Designing a minibinder for a Lactococcus pentapeptide repeat protein

The target, a pentapeptide repeat-containing protein from Lactococcus, or possibly one domain of it: MIKLPNIVIENSNLSFMDMENIVFTNAQLNNTGFQASTLAGAHFLLANLNGADFGGADLTKANLAGAKLINADLTGADLTGANLFGADLFGAHLIGADLTDAKLTDAVFTDSILKGTILDGTDLTKNL

The starting binder, 87 residues long: DDEELLKKLNKILEKLKGNKDKNEYQQFIKLLFEQHGKAGEEQFKVRKEAKKGGTEEAEKKLKRIKKKKKNLKEYLEKVAELLEKLQ

Predicted complex (target, then binder):
């Protein structure tokens, strides 16, 4: 498939992509737009996605382990079954995002916005 | 013109073969993503207009745009393979 580990693509428009299973492991993708992209199963392991815009994106079963998502916009994104282990979501916007069955262990949600976020089957469901 | 775009992309791809500068590959990848994103924005706008009153012209535009996005993805796959082999 498309494998772009360690690639540097900052401040770019990657919206409306049909890029299932794309590999962005350890990539620099800060402030990049992914609005409405099909990124199911994409590999973002340890990627820098700070300030990225995933509004309405399909990130089902994506690997976001250890990704930096500080101030990222995930409004309305589908993160069903995604791996967010150890991800840094400080200040992220998750309004209306679907995190059903996502792995959230050690993820940081400080100052994030979770209004309308679906958290079924996650560590966070007990207190919501 | 999609045919003219493909000719330009092939020319750039041929120039990249044998190039050892990873930045040239990265710039072409950025170009391909930008072209794909522009096509996606056009696709979204056409779909929005078609919902208000679908037309045969709108459907033809969507088919052309879908083919363009598929072609751009194929170039991305090729360039990514070349970049991976470059180290």
């Amino acid at each position: 498939m498309i494998k772009l580990p360690n690639i540097v693509i900052e401040n770019s428009n990657l919206s409306f992509m049909d890029m299932e299973n794309i590999v962005f492991t350890n990539a620099q993708l800060n402030n990049t737009g992914f609005q409405a992209s099909t990124l199911a199963g994409a590999h973002f392991l340890l990627a820098n996605l700070n300030g990225a815009d995933f509004g309405g994106a399909d990130l089902t079963k994506a690997n976001l382990a250890g990704a930096k998502l500080i101030n990222a916009d995930l409004t309305g994104a589908d993160l069903t079954g995604a791996n967010l282990f150890g991800a840094d979501l400080f200040g992220a916007h998750l309004i209306g995002a679907d995190l059903t069955d996502a792995k959230l262990t050690d993820a940081v949600f400080t100052d994030s916005i979770l209004k309308g976020t679906i958290l079924d089957g996650t560590d966070l469901t007990k207190n919501l | 013109d999609d045919e003219e775009l493909l000719k330009k992309l092939n020319k750039i791809l041929e120039k990249l073969k044998g190039n050892k500068d990873k930045n040239e590959y990265q710039q072409f990848i950025k170009l391909l993503f930008e072209q794909h994103g522009k096509a996606g924005e056009e696709q979204f706008k056409v779909r929005k207009e078609a919902k208000k009153g679908g037309t045969e012209e709108a459907e033809k535009k969507l088919k052309r745009i879908k083919k363009k996005k598929k072609n751009l993805k194929e170039y991305l796959e090729k360039v990514a393979e070349l970049l991976e082999k470059l180290q």

The site is a largely hydrophobic run of loops between target M1 and F24. Binder helix 2 lies against target L4, I7, V8, I9 and F16, with its F33 also reaching target L14, M17, M19, I22 and F24. Helix 3 meets target I2, L4, D18 and M19. Below, residues numbered up to 24 are the target's, and higher numbers are the binder's.

All structures and binding outcomes here are predicted by a model, not measured. Each candidate is made from, and compared with, the best design so far, called the baseline.

The first candidate, I29F/K69T, greatly reduces predicted binding. On helix 2, F29 keeps the isoleucine's contact with target L4 and adds I7. On helix 3, T69 gives up the lysine's salt bridge to target D18, which K73 takes over. H36 and K73 lose target M19, and A80 loses L4. The larger ring may disturb how the helices sit, but this pair cannot separate the two substitutions.

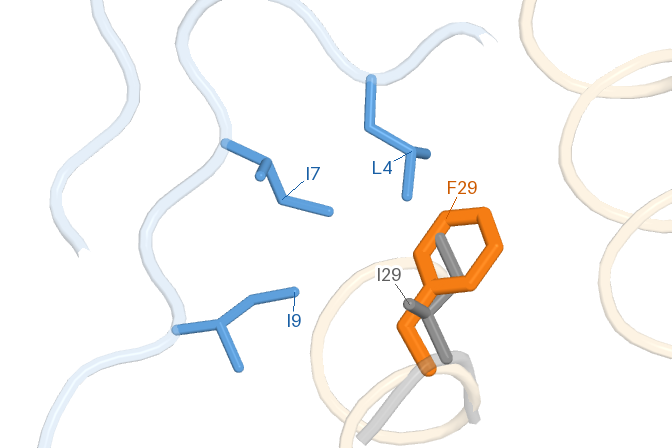
I29F beside target L4, I7 and I9, with the old side chain in gray, the new one in orange and target residues in blue. Only one of the repeated predictions is pictured each time, with dashes for its possible hydrogen bonds; the text counts only contacts that most of the models share.

With E77W, predicted binding is about the same. The glutamate on helix 3 rests against target I2, whereas the tryptophan only grazes M1 and I2. Elsewhere, K30 gains a hydrogen bond to target S12. A large hydrophobic ring seems to offer little unless it finds a surface to cover.

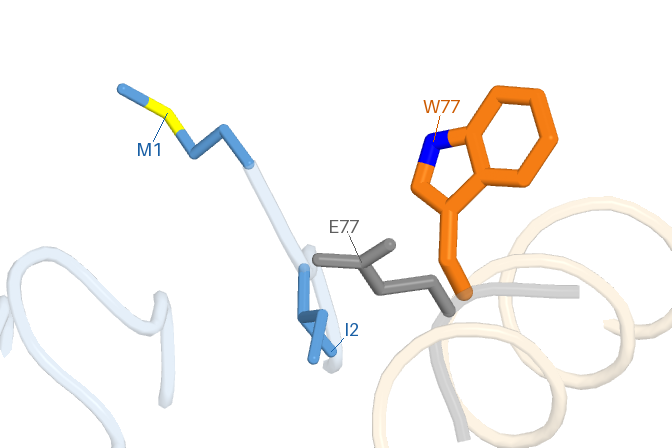
E77W near target M1 and I2.

F44I makes no appreciable difference to predicted binding. Isoleucine packs against target F16 from helix 2 just as phenylalanine does, suggesting that this contact does not need two aromatic rings.

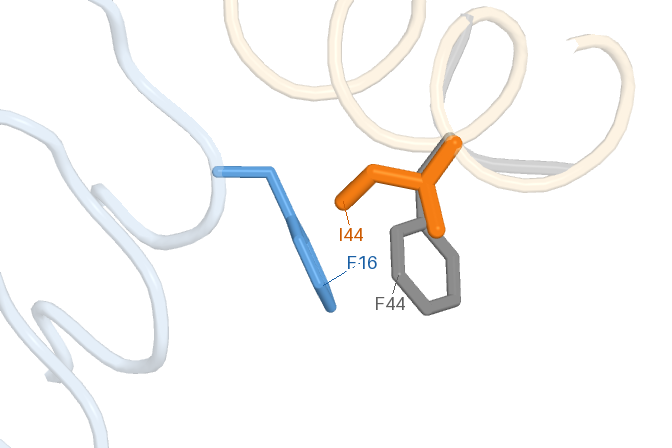
F44I beside target F16, with the old binder laid onto the new pose.

The charge reversal K30E leaves the binder about as likely to bind, by the model. The lysine on helix 2 lies against target I9, while the shorter glutamate merely brushes V8, and E77 loses target I2. Neither lost contact appears essential.

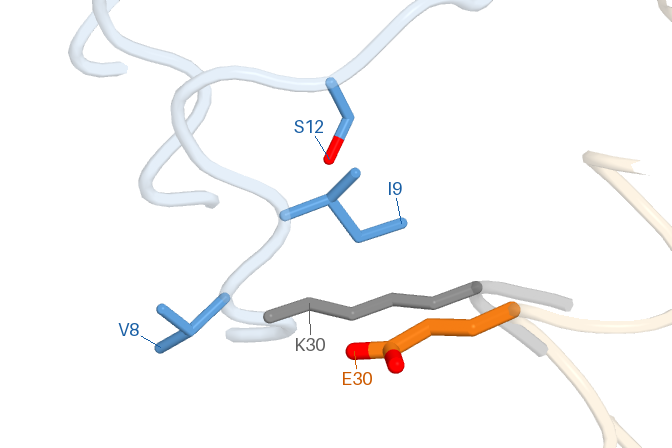
K30E near target V8, I9 and S12.

For Q26F, predicted binding is essentially unchanged. The glutamine on helix 2 packs on target I7 and V8 and hydrogen-bonds to the V8 backbone. Phenylalanine keeps the packing but cannot make the bond, and its greater hydrophobic surface may offset that loss.

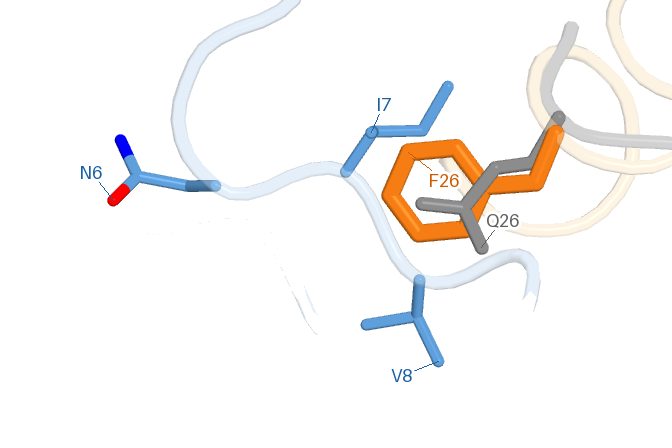
Q26F beside target N6, I7 and V8.

A80V is less likely to bind, by the model. Both side chains touch target L4 from helix 3, but with valine in place K73 loses its hydrogen bond to the target D18 backbone. The branched side chain probably needs more room than alanine and nudges the helix.

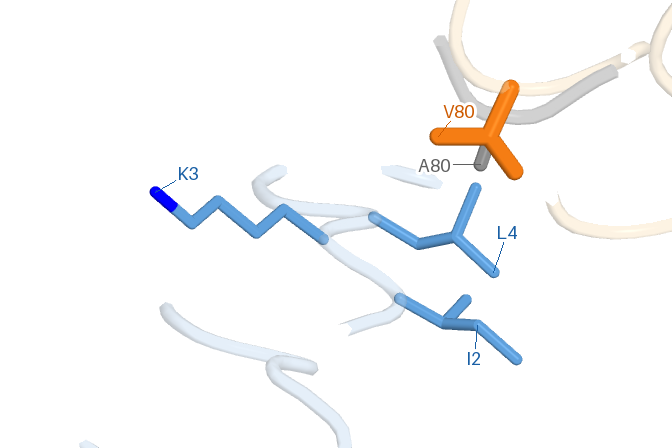
A80V beside target I2, K3 and L4.

L83F/E84Q improves predicted binding. At the end of helix 3, L83 only skims target L4 and I7, and E84 hardly reaches target K3. Now F83 packs on I7, while Q84 lies against K3 and hydrogen-bonds to its backbone. Q87 also gains a hydrogen bond to target N6. The pair appears to secure a loose end of the binder, though neither substitution can be credited alone. It becomes the baseline.

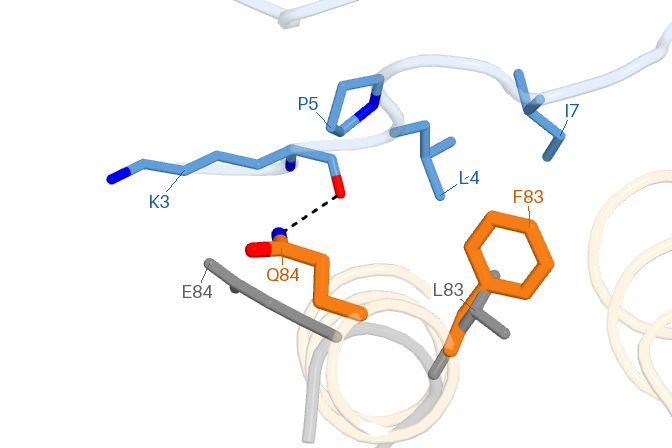
L83F/E84Q beside target K3, L4, P5 and I7.

With E41M/L76W, predicted binding falls sharply. In the baseline, E41 on helix 2 touches target F16, and L76 on helix 3 packs against target I2 and M19. The model cannot place this candidate reliably, so its contacts are unknown. Crowding by the tryptophan is plausible but unproven.

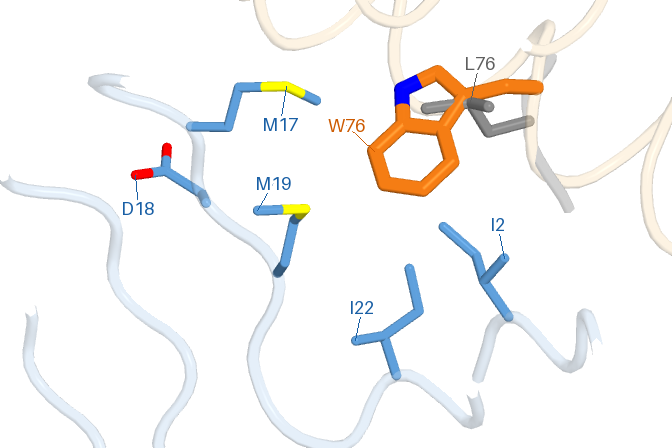
L76W with target I2, M17, D18, M19 and I22.

E41W leaves predicted binding where it was. Tryptophan takes over the glutamate's contact with target F16. Since position 41 accepts a large uncharged residue, L76W seems the likelier cause of the previous loss.

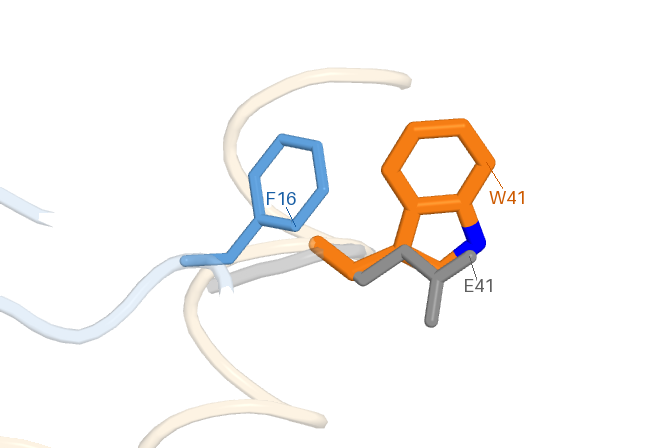
E41W beside target F16.

G40V makes the binder far less likely to bind, by the model. Glycine on helix 2 scarcely touches target F16, and valine packs against it. K73 also gains a salt bridge to target D18, but F33 loses target L4, M19 and I22. The added side chain probably acts as a wedge, gaining a local contact at the expense of the hydrophobic center.

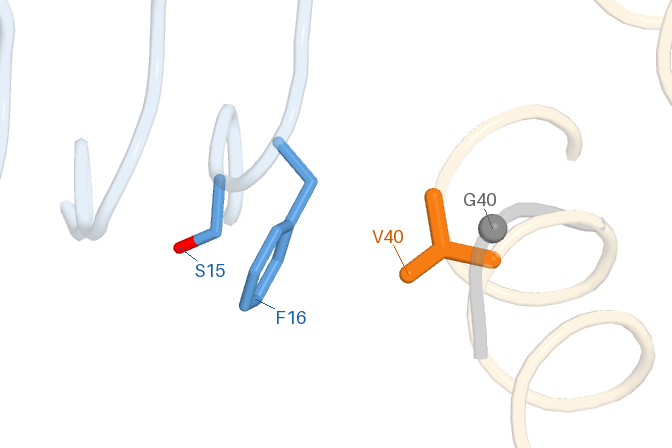
G40V beside target S15 and F16, with the old binder laid onto the new pose.

I29Y brings a steep drop in predicted binding. The baseline isoleucine packs against target L4 and I7, whereas the tyrosine design has no trustworthy placement to inspect. Both candidates with a ring at 29 fare badly, suggesting that this space suits a more compact aliphatic side chain.

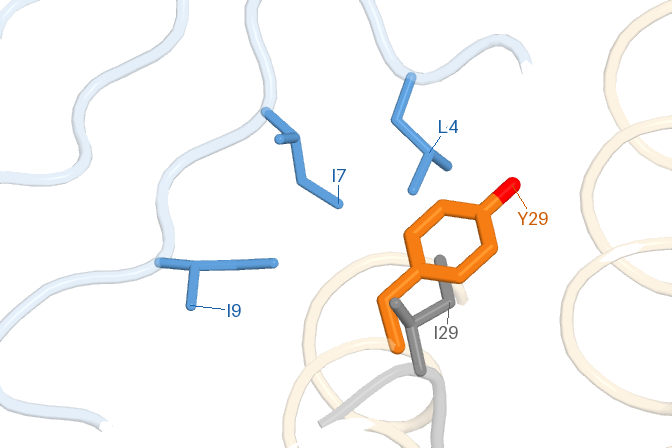
I29Y with target L4, I7 and I9.

F33M is more likely to bind, by the model. Methionine keeps target L14, M17 and F24 but gives up the phenylalanine's contacts with L4, I9, M19 and I22. K73 also loses target M19, and E77 and Q84 lose backbone hydrogen bonds to target M1 and K3. These contacts do not explain the gain, although a flexible hydrophobic chain may settle more easily than a rigid ring. F33M joins L83F/E84Q in the baseline.

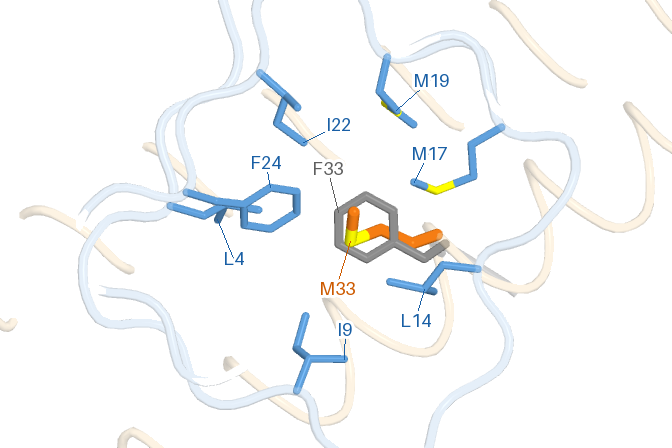
F33M among target L4, I9, L14, M17, M19, I22 and F24.

Predicted binding holds steady with Q26E. Glutamate preserves both the packing on target I7 and V8 and the hydrogen bond to the V8 backbone, and K30 comes to rest on target S12. The similar shapes of the two side chains seem to matter more than the charge.

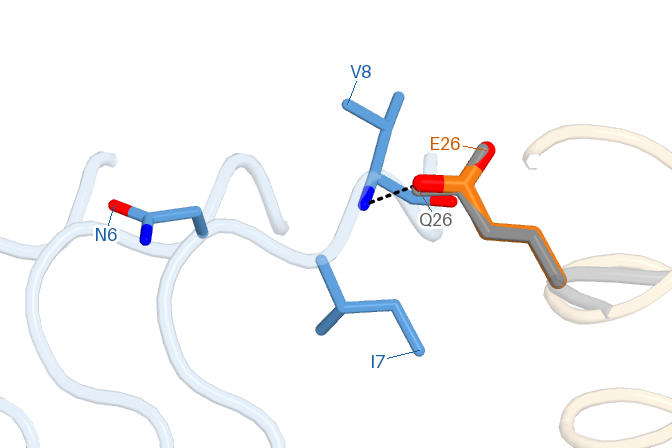
Q26E beside target N6, I7 and V8.

K30R/H36N reduces predicted binding. Arginine, like the lysine in this baseline, makes only glancing contacts near target I9 and S12. On helix 2, H36 packs across target M17, D18 and M19, whereas asparagine keeps only the M19 packing and hydrogen-bonds to the D18 backbone. M33 gains target I9, and K69 forms a salt bridge with D18. Losing the histidine's broad face may outweigh these gains, but neither substitution is tested alone.

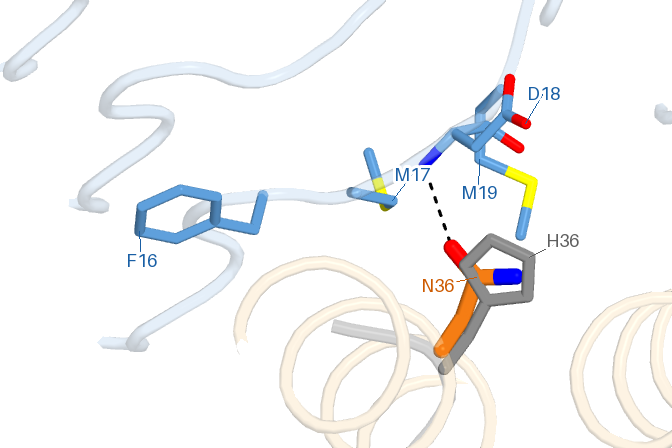
H36N beside target F16, M17, D18 and M19.

F44H has little effect on predicted binding. The more polar ring still packs on target F16, again suggesting a tolerant position.

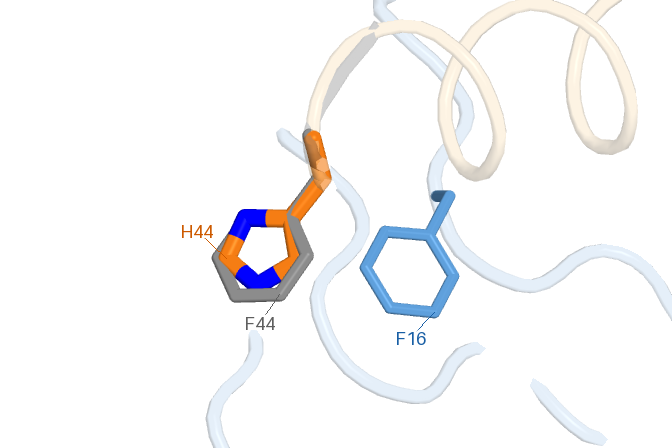
F44H beside target F16.

F44H/K73M is less likely to bind, by the model. H44 keeps target F16. On helix 3, methionine retains the lysine's contact with target I2 but loses its hydrogen bond to the D18 backbone. H36 and L76 both lose target M19, although K69 gains a salt bridge to D18. Because F44H alone is neutral, K73M is the probable cause, perhaps because the lysine's amino group holds this loop against the binder.

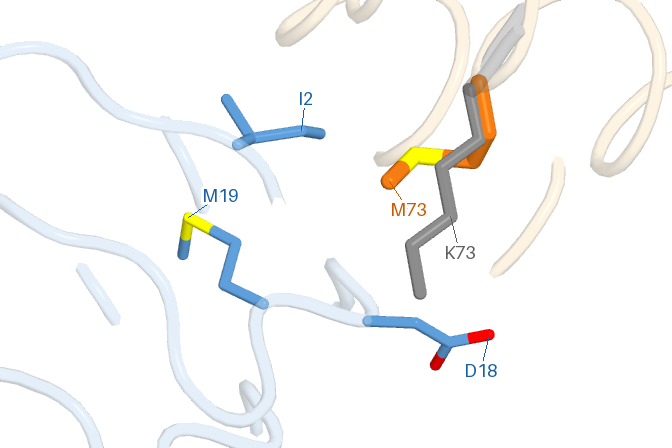
K73M beside target I2, D18 and M19.

The best design carries F33M/L83F/E84Q. By the model, it is far more likely to bind than the starting binder, and its interface is predicted with confidence.

Its sequence: DDEELLKKLNKILEKLKGNKDKNEYQQFIKLLMEQHGKAGEEQFKVRKEAKKGGTEEAEKKLKRIKKKKKNLKEYLEKVAELFQKLQ

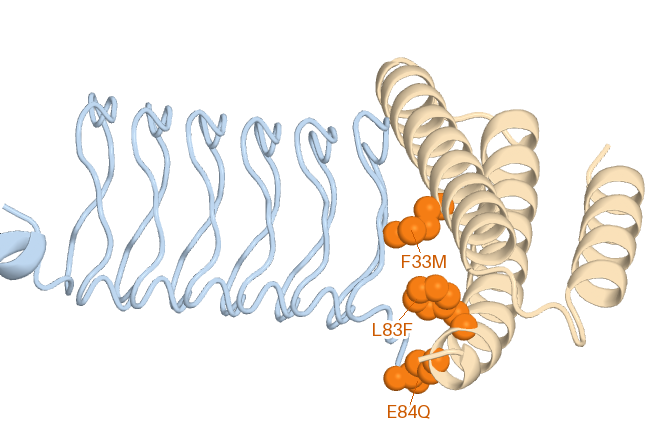
The final complex, with the target in pale blue, the binder in pale orange and side chains that differ from the start as orange spheres.

For this target, the predictions favor closely fitted hydrophobic side chains at the center: flexible methionine at 33 against target L14, M17 and F24, isoleucine at 29 against L4 and I7, and leucine at 76 against I2 and M19. They favor keeping H36 across target M17 to M19, and K73 as a hydrogen-bond donor to the D18 backbone. At the binder's end, they favor F83 and Q84 together against target I7 and K3, with Q87 hydrogen-bonding to N6 and the P5 backbone.

Positions 26, 41, 44 and 77 accept the replacements tried with little predicted change, as 30 accepts glutamate. The predictions argue against enlarging G40 or A80, against aromatic rings at 29 and, less certainly, against tryptophan at 76. A new salt bridge to target D18 accompanies several designs with reduced predicted binding, so it appears to be a poor trade for packing around target M19.